The target is a bacterial glutaredoxin domain-containing protein, possibly just one domain of it, and the binder is a nanobody. The site spans strands and neighboring helical surface, offering a mixture of aromatic, aliphatic and charged side chains.

Target sequence: MKKVEVYYATYCPYSIKALKMLDEKGIEYKSYAIDDDEDKLREKLGEYYKIEGKVTVPQIIVDNKRIGGYDDIKKLDEEGRFDEIFLG

Starting nanobody: QVQLQESGGGLVQPGGSLRLSCAASGSVFSDSILGWYRQPPGKQREWVATINAIRVTQYADSVKGRFAISRDNAKNTVYLQMNDLKPEDTAVYYCNAEYGSRNSWGQGTQVTVSS

Backbone model:
Amino acid sequence: MKKVEVYYATYCPYSIKALKMLDEKGIEYKSYAIDDDEDKLREKLGEYYKIEGKVTVPQIIVDNKRIGGYDDIKKLDEEGRFDEIFLG
Amino acid sequence: QVQLQESGGGLVQPGGSLRLSCAASGSVFSDSILGWYRQPPGKQREWVATINAIRVTQYADSVKGRFAISRDNAKNTVYLQMNDLKPEDTAVYYCNAEYGSRNSWGQGTQVTVSS
């Protein structure tokens, strides 16, 4: 099974949509709410994953590779590539 | 391929403190999710704490405010600082490293909290 991590904010609709999609797809994942330390955690995310510009949530990570946010996994699903990335 | 060795367990009185260490060998330590689990006598192994590659920490409710997980990537070591120990914290403590689909476990270190 692949290691899946999701950084999210509890107030963010796209974060909630991403978690719901992963749940509906039966993906096991670890999730990290950033609400209590947003600025610091966004900075750490940008630094570690080398994200240019604004660091948004959600951030979806598979086997240490950043996939992106909700729109990115939705696009993968629409292209028929979701299982390739998340299940291999 | 991470090999893990726990140390620092022992006998301690209620209210006391211990610091567990887990030394890792092999590659990919700094990119791993590191964790501590414990197995109380006669019970299933249960999760205690995790720290991921960007040092986000999470704790089981039963240890929040008393335990602190940390990592030293230069020494390939993960720590568990255990404060205000209670008899229910008695268990064999295991460290865990998770990288990709691979999970590595140490052999465990005994923590006994007894008056």

Numbering runs sequentially along each chain, not by an antibody scheme. All structures and binding outcomes here are computed, and none has been measured.

The starting design is the first running best. Its CDR2 loop reaches the target's Tyr7 and Tyr32 on the strands and Lys44, Leu45 and Tyr48 on the helical side, with CDR1 and CDR3 making contacts alongside. Every mutation is in the binder, and each mutant is built on and compared with the running best.

Do N52K and V56I make this binder stickier to the target?

Prediction: No, far less sticky. In CDR2, Asn52 hydrogen-bonds to the target's Glu5 and Tyr7, and both it and Val56 rest against target Tyr32. The mutant has no reliable pose. Long, charged lysine may be unable to reproduce asparagine's hydrogen bonds, but the two mutations cannot be judged separately.

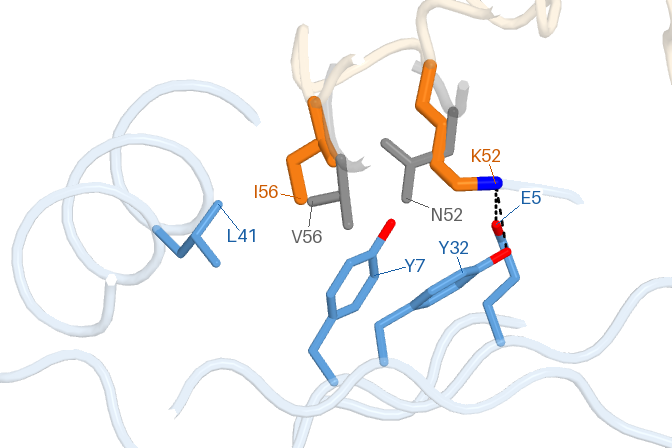
N52K and V56I near target Glu5, Tyr7, Tyr32 and Leu41, with old side chains gray, new ones orange and target residues blue. Here and below, any dashes link polar atoms that lie close in one sampled model; some don't hold up in repeat predictions, and the text doesn't count them.

Does the I33K, I54V mutant weaken or strengthen the association?

Prediction: Weakens it greatly. Binder Ile33 in CDR1 lies against the target's Lys3, Glu5 and Lys30, while Ile54 in CDR2 nestles among target Tyr7, Lys44, Leu45 and Tyr48. No dependable complex emerges. Plausibly, the new lysine is repelled by the target's lysines, or the smaller valine underfills a hydrophobic hollow.

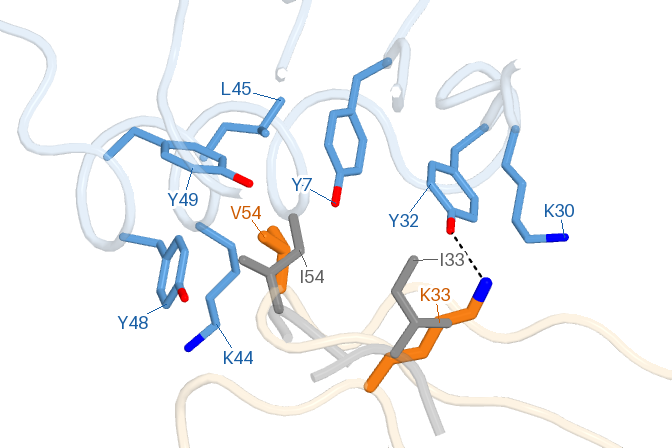
I54V and I33K with target Tyr7, Lys30, Lys44, Leu45 and Tyr48.

Would the binder bind better or worse after E98Y and S101A?

Prediction: Much worse. In CDR3, Glu98 forms a salt bridge with target Lys30, whereas Ser101 only grazes target Met1 and Asp63. The mutant's placement is uncertain. Tyrosine cannot supply the negative charge, which seems a likelier cause than the loss of a peripheral hydroxyl.

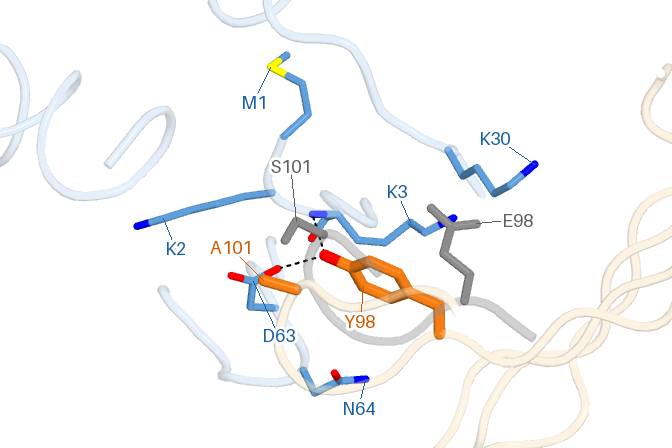
E98Y and S101A with target Met1, Lys3, Lys30 and Asp63.

Are D31T, N52D and I54L likely to hurt the interaction?

Prediction: Yes, badly. Asp31 in CDR1 hydrogen-bonds to target Tyr48, and threonine is shorter and uncharged. Aspartate at binder position 52 would bring a negative charge toward target Glu5, and leucine branches differently from the closely surrounded Ile54. Any of these could matter, and no credible pose is available to distinguish them.

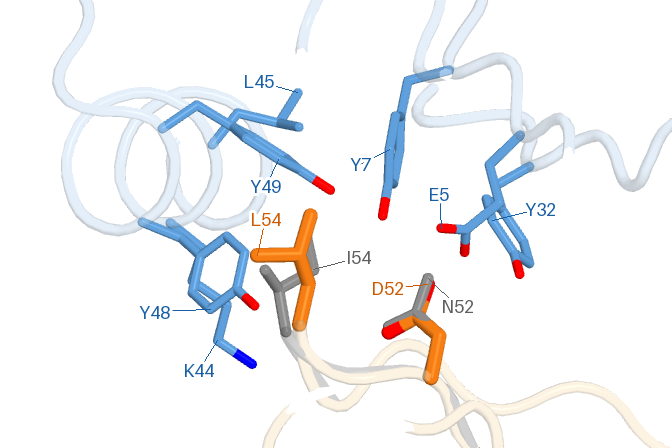
I54L and N52D, laid onto the earlier design's pose, with target Glu5, Tyr7, Leu45 and Tyr48.

Do S30R, T57I and G100R make the binder stickier?

Prediction: No, about equally sticky. Arg30 in CDR1 skims target Tyr48 just as serine did, and CDR2 position 57 has no lasting contact either way. In CDR3, Arg100 leans on target Asp63, which glycine only brushed, and Ser101 gains a hydrogen bond to the backbone of target Met1. Binder Ile33 and Asn52 lose touch with target Glu5, so gains and losses may cancel. The starting design remains the running best.

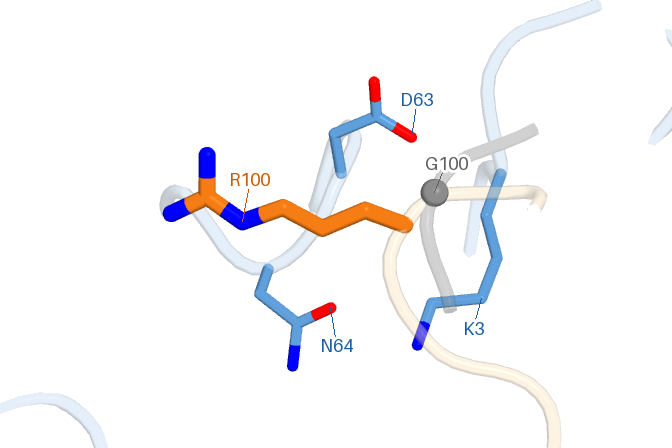
G100R with target Lys3, Asp63 and Asn64.

Do I33F, R55K and E98I weaken or strengthen the association?

Prediction: They weaken it. Binder Phe33 keeps the target's Lys3 and Lys30 but misses Glu5, and Lys55 in CDR2 gives up arginine's faint contact with target Lys44. Ile98 trades the salt bridge for packing against target Lys3. Binder Asn52 and Ile54 also slip from target Tyr32 and Lys44, respectively. The new packing apparently cannot repay these losses.

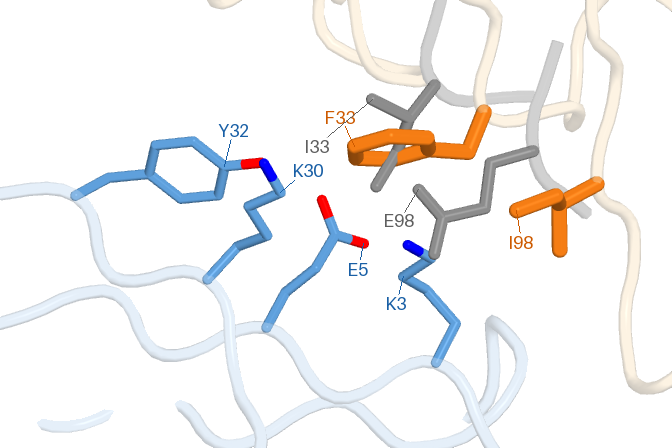
I33F and E98I with target Lys3, Glu5, Lys30 and Tyr32.

Would binding be better or worse after I54T and S101D?

Prediction: Far worse. The model cannot place this mutant with confidence. Threonine puts a small polar group where Ile54 met the target's tyrosine rings and Leu45, while Asp101 could face repulsion from target Asp63. Either change might be responsible.

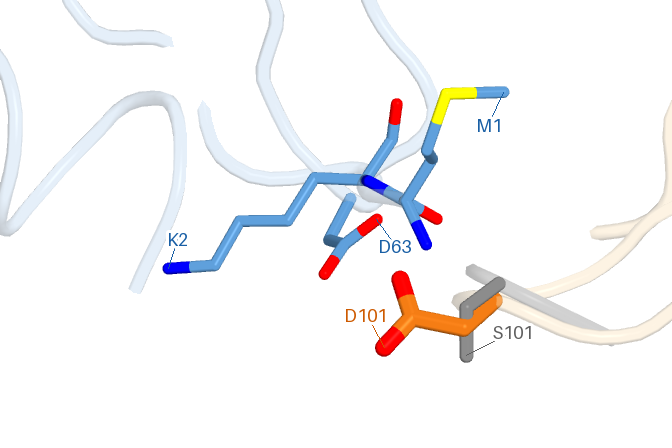
S101D, laid onto the earlier design's pose, with target Met1, Lys2 and Asp63.

Are Q58Y and G100A likely to harm the interaction?

Prediction: Yes, severely. Gln58 in CDR2 rests on target Tyr32, and Gly100 lightly touches target Lys3 and Asp63. The mutant finds no convincing pose. A bulky ring or a stiffer CDR3 could be at fault, but these modest contacts do not explain so large a drop.

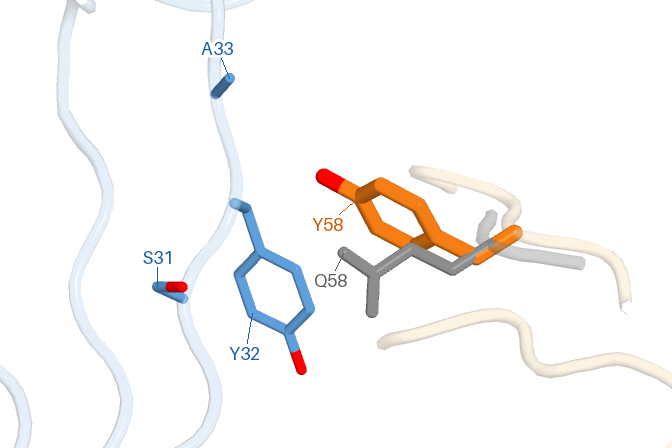
Q58Y with target Ser31, Tyr32 and Ala33.

Do S30R, R55E and V56F make the binder stickier?

Prediction: Yes, stickier. Arg55 barely reached the like-charged target Lys44, whereas Glu55 forms a salt bridge with it. Phe56 extends valine's contact with target Tyr32 to Ala33 and Leu41, and binder Arg30 still just grazes target Tyr48. Complementary charge and broader hydrophobic cover probably outweigh the contacts that binder Ile33 and Asn52 lose with target Glu5, though no mutation is isolated. This mutant becomes the running best.

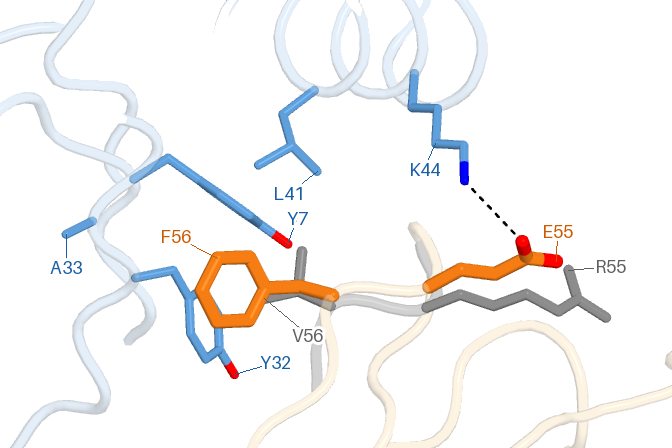
V56F and R55E with target Tyr32, Ala33, Leu41 and Lys44.

Does the F56L, G100A mutant weaken or strengthen the association?

Prediction: Weakens it. Leu56 keeps the target's Tyr32 and Leu41 and picks up Tyr7, but lets go of Ala33. Ala100 settles against target Asp63, and binder Ser101 hydrogen-bonds to the backbone of target Met1. A flat ring may cover this patch better than leucine, although the alanine could also contribute to the decline.

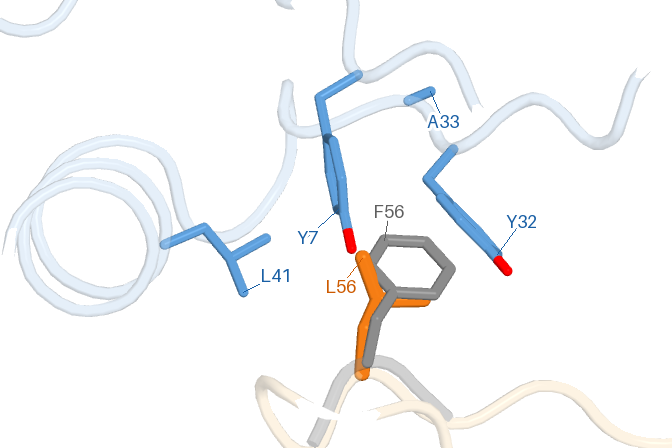
F56L with target Tyr7, Tyr32, Ala33 and Leu41.

Would the binder bind better or worse after A53L and E55K?

Prediction: Much worse. Ala53 in CDR2 sits against target Tyr48, and Glu55 pairs with target Lys44. No trustworthy pose remains. The charge reversal would turn attraction into repulsion, and leucine may also be too large beside the tyrosine.

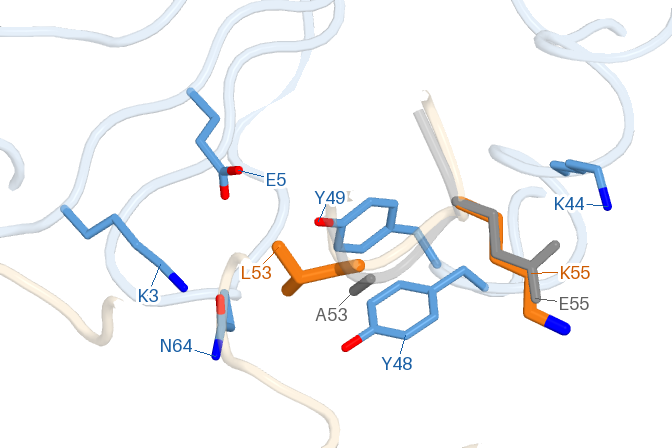
A53L and E55K with target Lys44, Tyr48 and Tyr49.

Are R30K and N52R likely to hurt the interaction?

Prediction: No, it probably stays the same. Binder position 30 still only brushes target Tyr48. Arg52 keeps asparagine's contacts with target Tyr7 and Tyr32, adding a hydrogen bond to Tyr32 and a salt bridge to Glu5. However, it approaches the positive target Lys3, and binder Ile33 and Glu98 both lose target Lys30. The trade appears even, and neither mutation is kept.

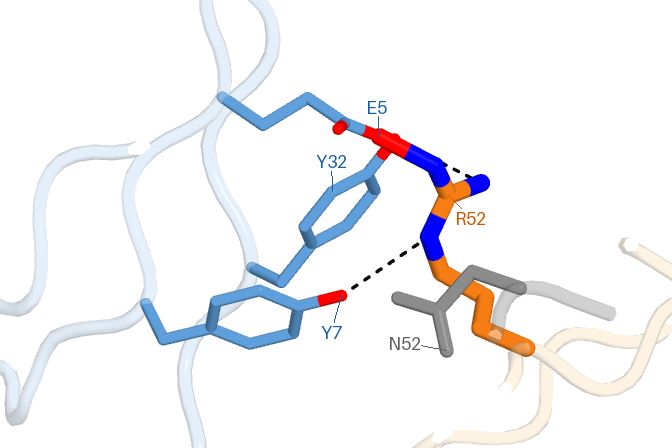
N52R with target Glu5, Tyr7 and Tyr32.

Do N52Y, E98I and S101K make the binder stickier?

Prediction: No, far less sticky. The mutant's pose is unreliable. A rigid ring may fit poorly where Asn52 meets target Tyr7 and Tyr32, and Ile98 cannot form the salt bridge to target Lys30. Ser101 had only a fleeting contact with target Met1, so the lysine's role is unclear.

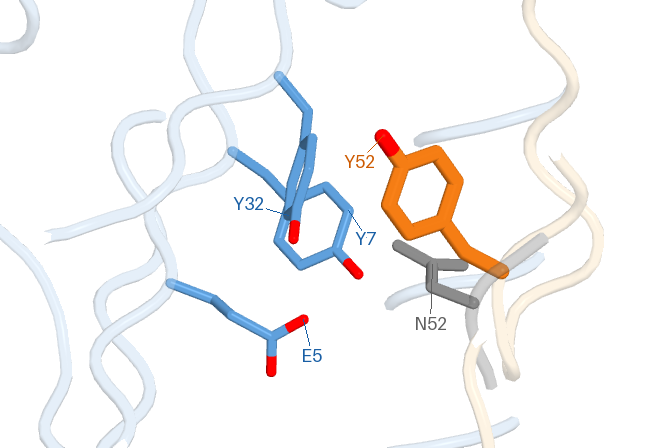
N52Y with target Glu5, Tyr7 and Tyr32.

Do R30F, I33L and E98L weaken or strengthen the association?

Prediction: They weaken it sharply. Binder Phe30 lies more fully against target Tyr48 than arginine did, but Leu33 retains only target Lys30, losing Lys3. Leu98 touches Lys3 instead of making the salt bridge. Hydrophobic contact again seems a poor substitute for that charge pair, though the contacts hardly account for the size of the drop.

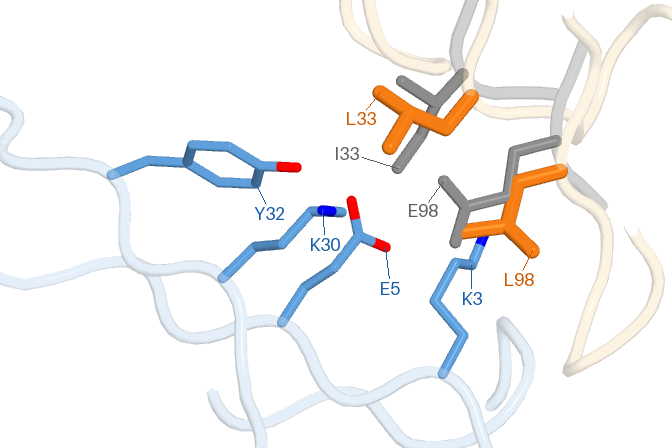
I33L and E98L with target Lys3, Glu5, Lys30 and Tyr32.

Would binding be better or worse after A53V and N103H?

Prediction: Better. Val53 rests on target Tyr48 as alanine did, while CDR3 position 103 makes no steady contact before or after. Binder Ile33 loses target Lys30, and Gln58 loosens from target Tyr32. Valine's extra methyl groups may fit the ring more snugly, but an indirect effect of histidine is also possible. Both mutations pass into the new running best.

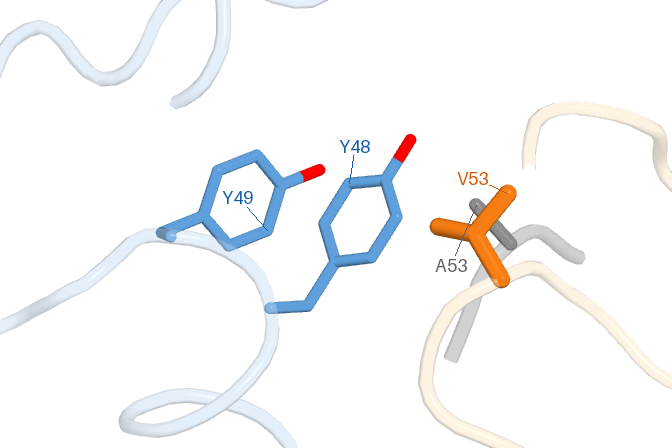
A53V with target Tyr48 and Tyr49.

Are D31W and F56Y likely to harm the interaction?

Prediction: Yes, they likely do. Trp31 loses aspartate's hydrogen bond to target Tyr48 and only skims Lys3, Tyr48 and Asn64. Tyr56 preserves phenylalanine's packing and adds a hydrogen bond to the backbone of target Ala33. That points toward position 31 as the problem, although partly burying the new hydroxyl could carry a cost too.

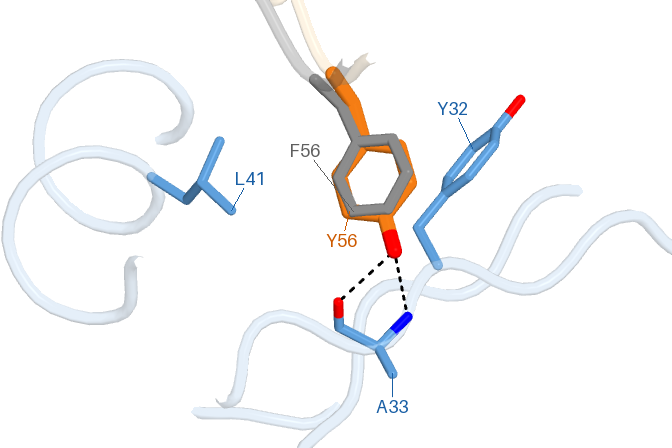
F56Y with target Tyr32, Ala33 and Leu41.

Does G100R make the binder stickier?

Prediction: Yes, stickier. Neither glycine nor arginine holds a steady contact with the target here, so the contacts do not explain the gain. An effect on CDR3 shape or overall charge is conceivable. The same mutation brought no net gain alongside S30R and T57I in the starting design, so its value may depend on context. This mutant is now the running best.

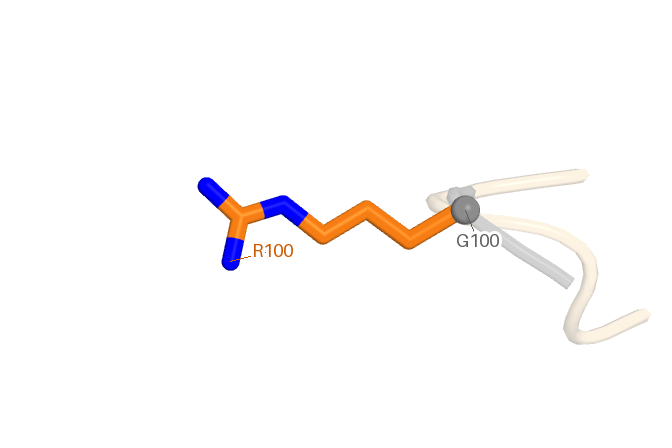
G100R, with no target residue close enough to be drawn.

Does the V28T, Q58M mutant weaken or strengthen the association?

Prediction: Does neither. Position 28 in CDR1 stays clear of the target, and Met58 drops glutamine's slight touch on target Tyr32. Binder Ile54 gains contact with target Leu41, without evident benefit. Both mutated positions appear peripheral, and the running best stands.

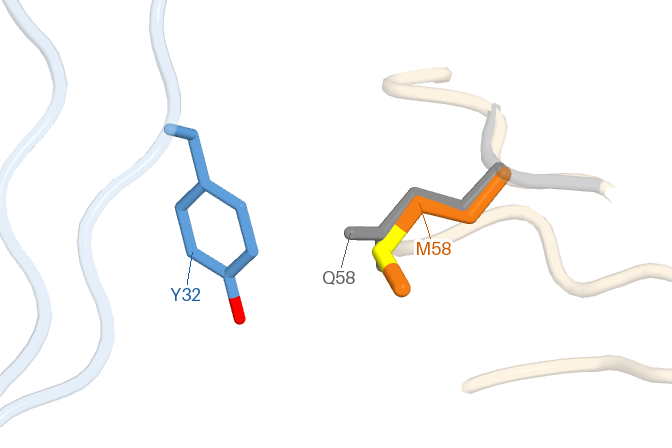
Q58M with target Tyr32.

The best design overall carries S30R, A53V, R55E, V56F, G100R and N103H. It is predicted to bind far better than the starting nanobody, with a confidently modelled interface.

Final nanobody: QVQLQESGGGLVQPGGSLRLSCAASGSVFRDSILGWYRQPPGKQREWVATINVIEFTQYADSVKGRFAISRDNAKNTVYLQMNDLKPEDTAVYYCNAEYRSRHSWGQGTQVTVSS

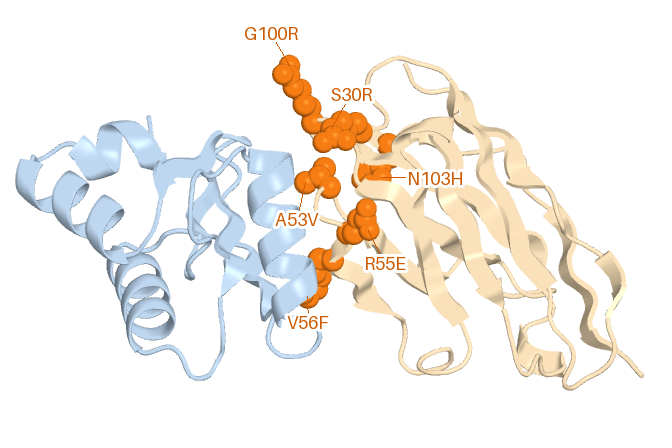
The final complex, with the target pale blue, the binder pale orange and side chains that differ from the start shown as orange spheres.

For this target, the predictions favor an interface carried by CDR2. Position 54 suits isoleucine, which ends up among the target's Tyr7, Lys44, Leu45, Tyr48 and Tyr49. Position 53 suits a compact hydrophobic residue against target Tyr48, position 55 an acid that pairs with target Lys40 and Lys44, and position 56 an aromatic ring over target Tyr32 and Leu41. Position 52 suits a polar side chain that hydrogen-bonds to target Tyr7, with asparagine retained and arginine apparently tolerated. From CDR1, Asp31 hydrogen-bonds to target Tyr48 and Arg30 lies against it. Arg100 helps in this setting for reasons the contacts leave open.

The predictions argue against a positive charge at binder position 55, leucine at 53 or 56, and lysine, aspartate or tyrosine at 52. Every mutant that replaced binder Asp31, Ile33, Ile54 or Glu98 also fared worse, even though Ile33 and Glu98 are not among the final design's main contacts. All these mutations came in combinations, so each is a caution and none an isolated cause.